# A nanobody interface on a Pseudoclavibacter N-acetyltransferase

The surface covered by the nanobody lay near the C-terminus of its target, an N-acetyltransferase from Pseudoclavibacter. It comprised a short strand, a helical face mixing charged and nonpolar side chains, and the extended tail beyond. Both the structures and the changes in binding described here came from computational predictions, not measurements.

Target sequence: MDGMSGTVFRQDTESERFVLRDEEGALLSAVDYRVNGPVIALTHVFTPPALRGRGWAAEAMRHTVDHIAQQGDLRVRPSCWYAARWFERHPERASLLVDASAAH

Starting nanobody: QVQLVESGGGLVQPGGSLRLSCAASGSTSSISAMGWYRQAPGEQRESVASMDSEGEATYADSVKGRFTISRDNAKNTVALQMNSLKPEDTAVYYCHALSFRGFGARVYWGQGTQVTVSS

Here is the predicted structure of the unmutated complex.
């Protein structure tokens, strides 16, 4: 695969995380999730301390959100501070969020 | 719970202007971002303009320079001033708000207001 910036993105369904790695397999950032029915909660965003401040968490979030949107069957609940902040800064993705107004 | 009510839609000729308004009521203390989406027949809905919790506005490229979002936090309202309207702006416009409560952020949507730009 010809990855942009030399990164590889995967969903690891066994560990319930989305993982962004470099071409050598080193972890750049990961997004933990849990699925309950039609909802995928993004519960934690991790970047190794030595790599923080370089934008890897934001890249991992973008890949994660793109992946979820492409599958099309889940609504997103950002359940950690970083994920919630990411959605505030990317209003074009708000339609993917759990719709609280539809609760009747 | 948060309720969002849009107003200000209607029929206008090309080159005209409209101002949309959206009022939030209910449990509004947790609202962090507010904005506008639109959906034309046969199209995907798209973000038009949004204002985040720090007051920074984001606009779709197709509306920059023509549309202006503003927000009154004391009144929990967001408005969209739409100038130089084009037929391509014809759509149902939806107010949305992000709310952080408990263990996660969620989105609220208004009912939508129709904007039609036609001669």
């Amino acid at each position: 695969m010809d990855g942009m910036s030399g990164t590889v993105f995967r969903q690891d369904t066994e560990s319930e995380r989305f993982v962004l790695r470099d071409e050598e397999g080193a972890l750049l950032s990961a997004v933990d999730y849990r699925v309950n029915g039609p909802v995928i909660a993004l519960t934690h965003v991790f970047t190794p301390p030595a790599l923080r401040g370089r934008g890897w968490a934001a890249e991992a979030m973008r890949h994660t959100v793109d992946h979820i949107a492409q599958q099309g069957d889940l609504r997103v609940r950002p359940s950690c501070w970083y994920a919630a902040r990411w959605f505030e800064r990317h209003p074009e993705r708000a339609s993917l969020l759990v719709d609280a107004s539809a609760a009747h | 719970q948060v309720q969002l009510v849009e107003s200000g839609g209607g029929l206008v000729q090309p080159g005209g202007s409209l101002r949309l308004s959206c009022a939030a009521s209910g449990s509004t203390s947790s609202i962090s971002a507010m904005g506008w989406y639109r959906q034309a027949p046969g199209e995907q809905r798209e973000s038009v303009a949004s204002m985040d919790s720090e007051g920074e506005a984001t606009y779709a490229d197709s509306v920059k320079g023509r549309f202006t979002i503003s927000r009154d936090n004391a009144k929990n309202t967001v408005a969209l001033q739409m100038n130089s309207l084009k037929p391509e702006d014809t759509a149902v416009y939806y107010c949305h708000a992000l709310s952080f409560r408990g263990f996660g952020a969620r989105v609220y949507w208004g009912q939508g207001t129709q904007v039609t730009v036609s001669s």

Residues were numbered sequentially along each chain, not by an antibody scheme. Every substitution was made in the binder, and each design was built on and compared with the incumbent, the best design up to that point.

## The target's tail and helical face

The first design changed arginine 106 to serine in CDR3, where the arginine had rested against the target's Ala100. The substitution was predicted to be helpful, and the design became the incumbent. Serine lay against the target's Val98 instead, and the binder's Ser32 gained packing on target Glu88. A small side chain may have let the loop settle more easily along the tail.

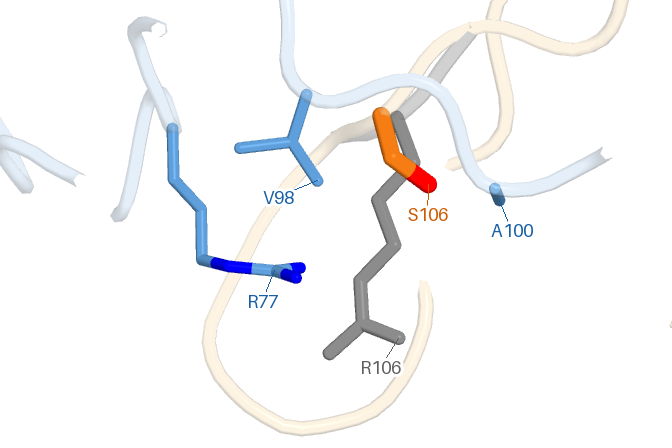
Arginine 106 to serine near target Arg77, Val98 and Ala100, with the old side chain gray, the new one orange and target residues blue. Dashes in these pictures mark polar contacts in a single prediction; the description keeps to bonds found in a majority of the models.

Phenylalanine 100 to serine removed a CDR3 ring that only grazed the target's Pro78 and Trp81. Predicted binding was essentially unchanged, so the incumbent stood. Serine found no steady partner, which suggested that the ring had contributed little.

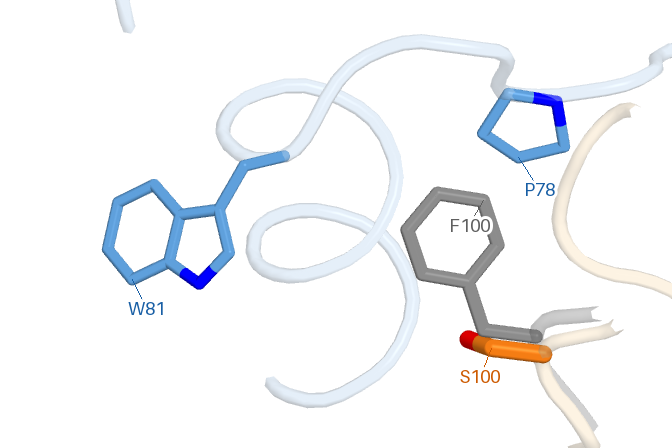
Phenylalanine 100 to serine, with target Pro78 and Trp81.

In CDR2, aspartate 52 to glutamate lengthened an acid that formed a salt bridge with target Arg85 while pressing against the like-charged Glu88. This design was expected to be a weaker binder and was set aside. Glutamate bridged to both Arg85 and Arg89, but the binder's Ser53 lost its hydrogen bond to Glu88. Exposed ion pairs may not have compensated for disturbing the loop.

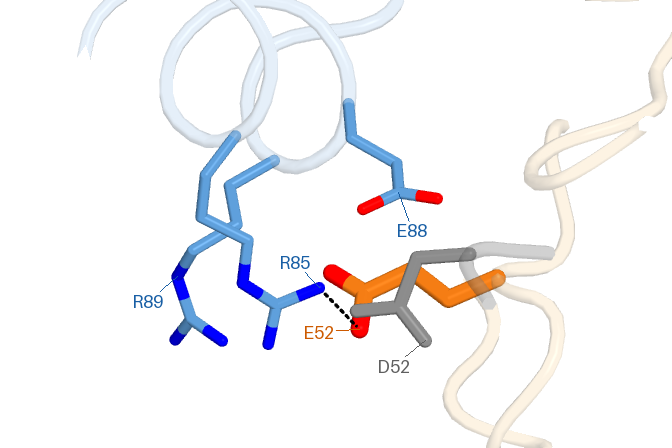
Aspartate 52 to glutamate, with target Arg85, Glu88 and Arg89.

Phenylalanine 100 to arginine again replaced the ring that brushed target Pro78 and Trp81. The result was a predicted gain, and it was carried forward. Arginine packed against the target's Ala84 and Glu88 and formed a salt bridge with the latter. Its reach and positive charge probably supplied what neither phenylalanine nor serine could.

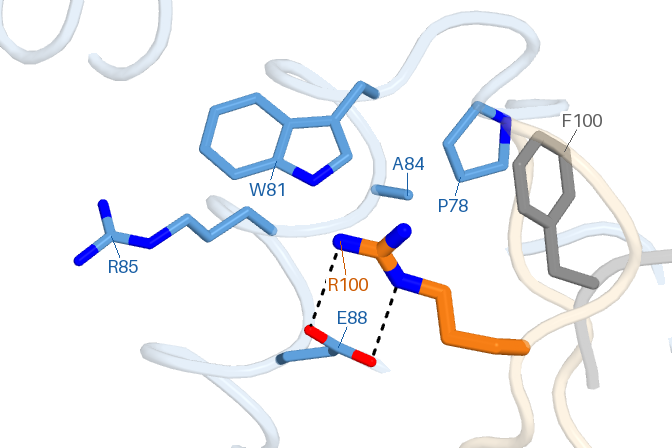
Phenylalanine 100 to arginine, with target Trp81, Ala84, Arg85 and Glu88.

## Target Pro91 and the margins of the site

Serine 50 to tyrosine enlarged a CDR2 residue that sat against the target's Pro91. It was predicted to diminish binding sharply and was rejected. Tyrosine still touched the proline, but the binder's Ala33 no longer did, and its Asp52 lost hold of target Arg89. The ring was probably too bulky for this close approach.

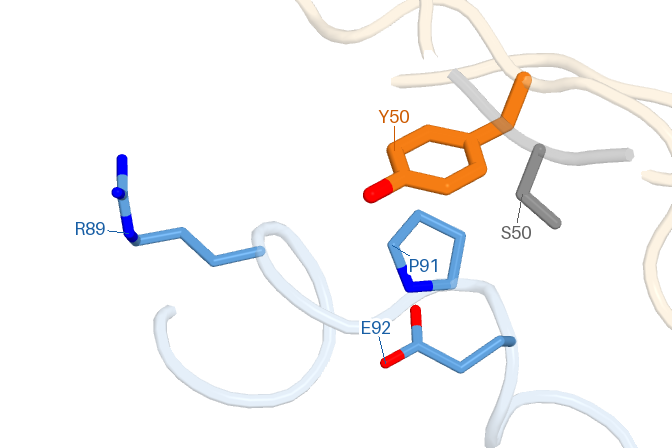
Serine 50 to tyrosine, with target Arg89, Pro91 and Glu92.

Phenylalanine 103 to tyrosine added a hydroxyl to a CDR3 residue that packed on target Cys80 and made a backbone hydrogen bond with Trp81. The change was predicted to be harmless, though not an improvement, and was not kept. Both interactions persisted, and the hydroxyl apparently had nothing to add.

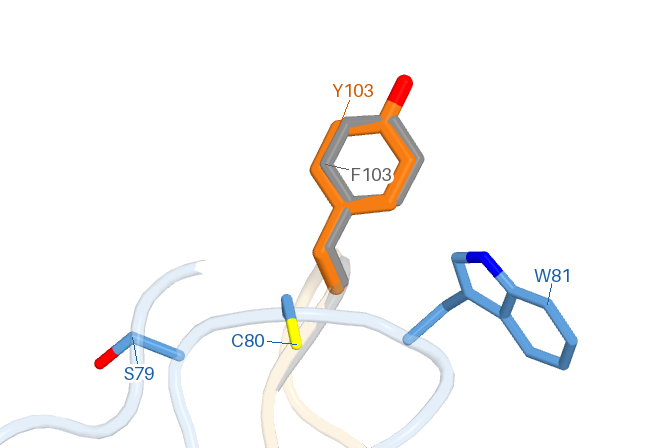
Phenylalanine 103 to tyrosine, with target Ser79, Cys80 and Trp81.

Tyrosine 108 to glycine removed the CDR3 side chain lying across the target's Ala100 and Ser101. A large predicted loss ruled this design out. The binder could no longer be placed with confidence, so no new contacts could be read. Lost packing and a more flexible backbone were both plausible causes.

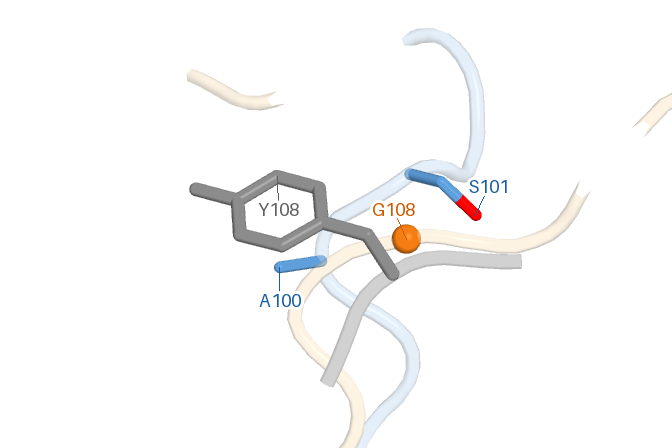
Tyrosine 108 to glycine, laid onto the earlier design's pose, with target Ala100 and Ser101.

The next design combined serine 53 to lysine with arginine 100 to valine. The serine had packed on target Glu88 and made a backbone hydrogen bond with it, while the arginine had touched Ala84 and bridged to Glu88. The pair was predicted to bind far worse and was dropped. Lysine made no lasting contact, and valine scarcely reached Ala84 or Glu88. A loosened grip on Glu88 was the likely cause, although the two effects could not be separated.

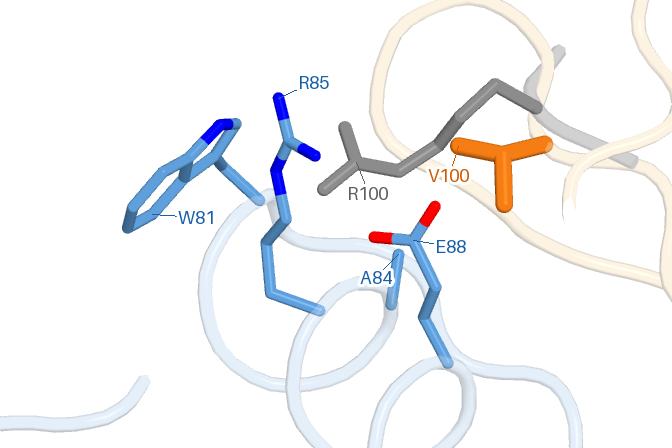
Arginine 100 to valine, with target Ala84, Arg85 and Glu88.

## The patch between target Pro78 and Leu97, and its charged neighbours

Aspartate 52 to leucine was introduced together with alanine 105 to leucine. The aspartate had touched target Pro91 and bridged to Arg89; the alanine, in CDR3, had touched Ala84 and made a backbone hydrogen bond with Pro78. This combination was predicted to boost binding and became the incumbent. Leu52 packed on target Glu88, while the binder's Glu56 took over the bridge to Arg89. Leu105 kept the backbone bond and spread across target Pro78, Ala84, Glu88 and Leu97. Added nonpolar burial probably helped, but this design alone could not apportion the credit.

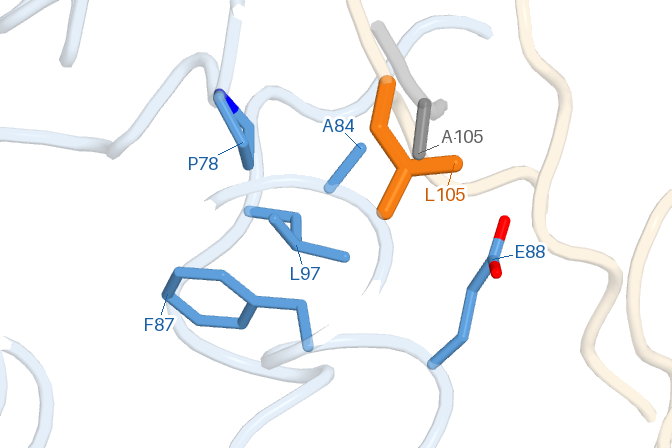
Alanine 105 to leucine, with target Pro78, Ala84, Phe87, Glu88 and Leu97.

Leucine 105 to isoleucine reshaped the side chain covering target Pro78, Ala84, Glu88 and Leu97. It was predicted to be harmful, and leucine stayed. Isoleucine retained the other contacts but missed Leu97, as did the binder's Leu98. Branching nearer the backbone seemed to fit this patch less well.

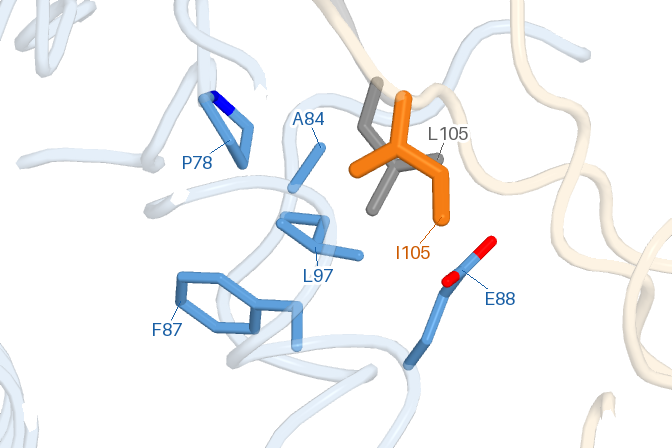
Leucine 105 to isoleucine, with target Pro78, Ala84, Glu88 and Leu97.

Leucine 52 to glutamate put an acid in place of the side chain packed on target Glu88. The design was predicted to bind worse and was discarded. Glutamate bridged to Arg85 but lay close to the negative Glu88, and the binder's Glu54 and Glu56 lost their bridges to Arg85 and Arg89. As in the earlier glutamate design, new ion pairing appeared to come at its neighbours' expense.

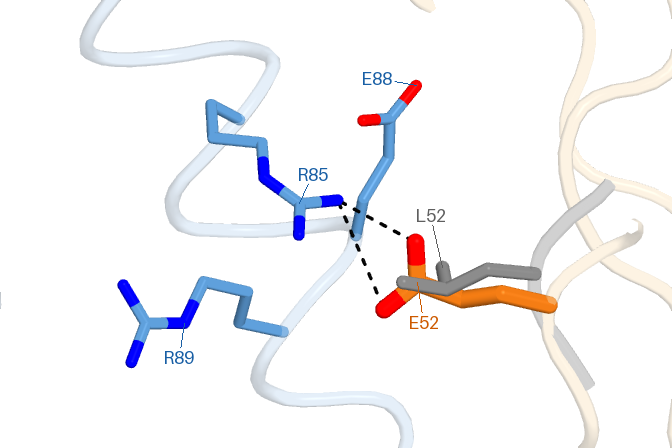
Leucine 52 to glutamate, with target Arg85, Glu88 and Arg89.

Glutamate 54 to tryptophan was paired with leucine 105 to valine. The glutamate, in CDR2, had bridged to target Arg85, and the leucine had spanned the patch from Pro78 to Leu97. A predicted loss left the incumbent in place. Tryptophan merely skimmed Arg89, while valine touched only Pro78 and Ala84 and lacked the backbone bond. Either substitution could have been responsible.

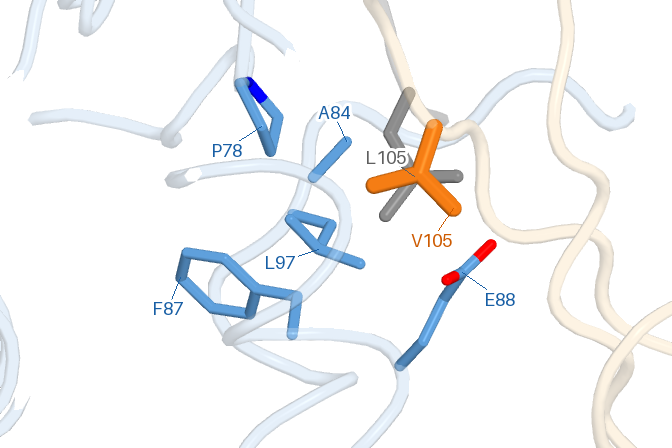
Leucine 105 to valine, with target Pro78, Ala84, Glu88 and Leu97.

Arginine 100 to phenylalanine and leucine 105 to alanine together restored the starting residues at the positions that bridged to target Glu88 and covered the adjoining patch. A much weaker binder was expected, and neither reversion was retained. Phenylalanine touched Ala84, while alanine held only Pro78, by packing and the backbone bond. The loss probably reflected giving up charge pairing and nonpolar burial at once.

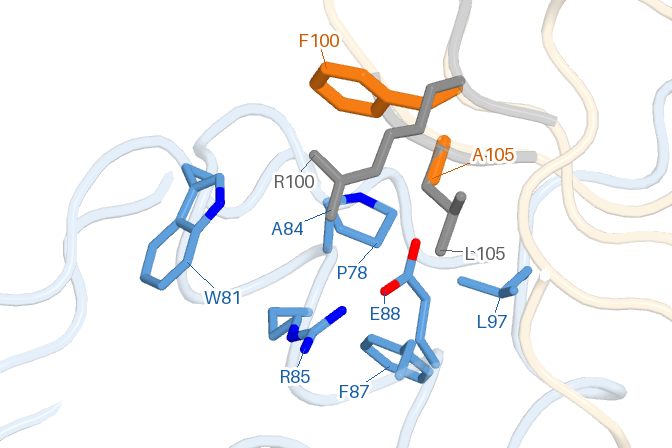
Leucine 105 to alanine and arginine 100 to phenylalanine, with target Pro78, Ala84, Glu88 and Leu97.

Glutamate 54 to arginine reversed the charge of the residue paired with target Arg85. This was predicted to diminish binding and was not adopted. The new arginine had no steady contact, and the binder's Glu56 and Thr58 released target Arg89 and Pro91, respectively. Together with the tryptophan design, this suggested that an acid here helped hold CDR2 against the helix.

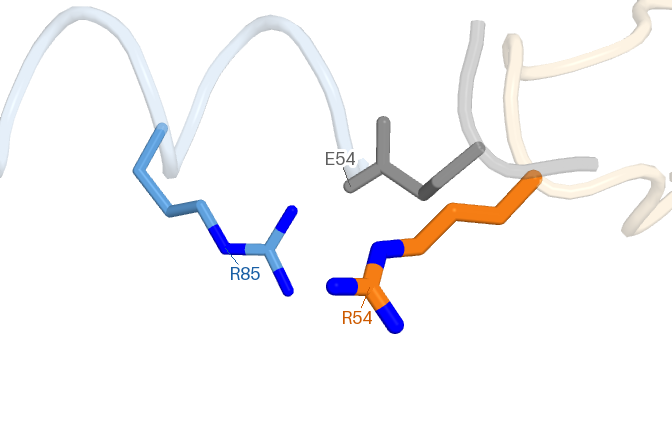
Glutamate 54 to arginine, with target Arg85.

Leucine 98 to isoleucine accompanied arginine 100 to aspartate. The leucine had packed on target Glu88 and Leu97, and the arginine had bridged to Glu88. The design was predicted to bind much worse and was abandoned. Isoleucine kept Leu97 but traded Glu88 for Ala94, and aspartate engaged nothing consistently. An acid was probably ill suited to facing Glu88, though its effect was not isolated.

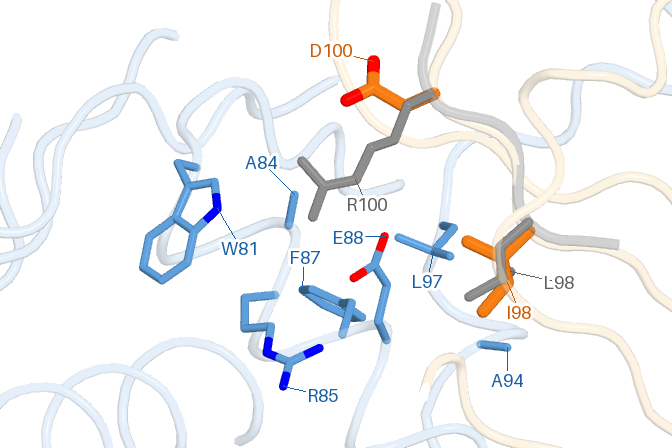
Leucine 98 to isoleucine and arginine 100 to aspartate, with target Glu88, Ala94 and Leu97.

Leucine 105 to alanine, now made alone, trimmed the side chain that touched target Pro78, Ala84, Glu88 and Leu97. The outcome was a predicted loss, so leucine was retained. Alanine kept the backbone bond but packed only on Ala84. This isolated a contribution from the leucine side chain, and the steeper predicted loss when Arg100 was also reverted pointed to a separate one from that arginine.

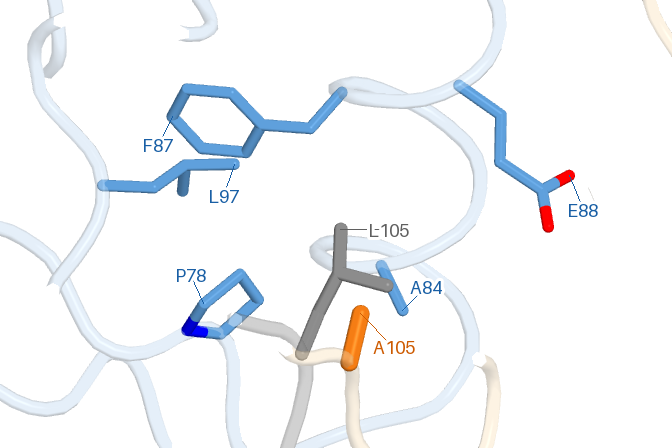
Leucine 105 to alanine, with target Pro78, Ala84, Glu88 and Leu97.

## The target's strand, helix and tail

Glycine 104 to serine added a side chain where CDR3 passed lightly over target Arg77, Pro78 and Ser79. It made no appreciable difference to predicted binding, and glycine remained. Serine packed on Arg77, so there seemed to be room for a small residue but little reward.

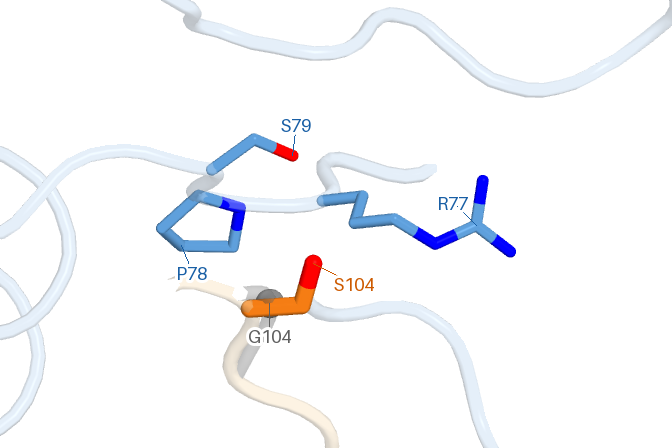
Glycine 104 to serine, with target Arg77, Pro78 and Ser79.

Serine 32 to histidine replaced a CDR1 residue that hydrogen-bonded to target Glu88. It was predicted to be very harmful and was rejected. Histidine packed on Glu88 without that bond, while the binder's Leu52, Glu54 and Thr58 lost their respective contacts with target Glu88, Arg85 and Pro91. The larger ring may have pushed CDR2 away from the helix.

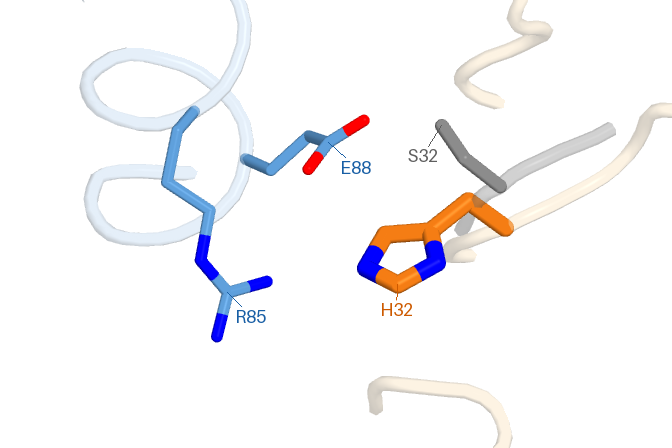
Serine 32 to histidine, with target Arg85 and Glu88.

Tyrosine 108 to phenylalanine removed the hydroxyl from the ring resting on target Ala100 and Ser101. The prediction was neutral, and the incumbent was unchanged. Phenylalanine made the same contacts. Set beside the glycine design, this implied that the ring mattered and the hydroxyl did not.

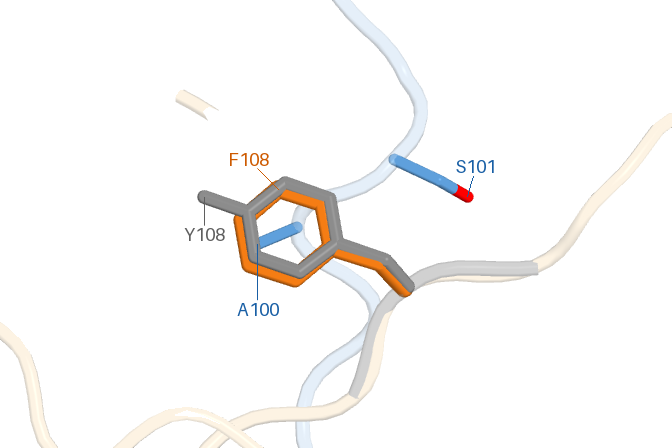
Tyrosine 108 to phenylalanine, with target Ala100 and Ser101.

## The interface as a whole

The best design carried four substitutions: arginine 106 to serine, phenylalanine 100 to arginine, aspartate 52 to leucine and alanine 105 to leucine. It was expected to be a far stronger binder than the starting nanobody, and its interface was predicted with confidence.

Final nanobody: QVQLVESGGGLVQPGGSLRLSCAASGSTSSISAMGWYRQAPGEQRESVASMLSEGEATYADSVKGRFTISRDNAKNTVALQMNSLKPEDTAVYYCHALSRRGFGLSVYWGQGTQVTVSS

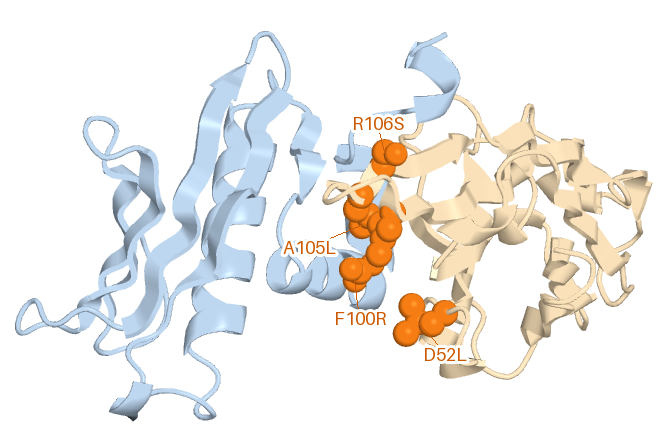
The final complex, with the target pale blue, the binder pale orange and the side chains that differ from the start as orange spheres.

The predictions favored a binder that surrounded the target's Glu88, with arginine at position 100 for a salt bridge, serine at 32 for a hydrogen bond, and leucine at 105 to fill the patch reaching from target Pro78 to Leu97. The binder's leucines 52 and 98 also packed on Glu88, although the evidence for them was less direct. Glutamate at 54 suited target Arg85, and an aromatic ring at 108 and serine at 106 suited the tail. The binder's Glu56, Tyr37 and Val107, never varied, added a bridge to target Arg89 and hydrogen bonds to the target's backbone.

Binder positions 103 and 104 tolerated conservative changes. The predictions argued against bulky rings at 32 or 50, glutamate at 52, a positive charge at 54, glycine at 108, and shorter or β-branched side chains at 105.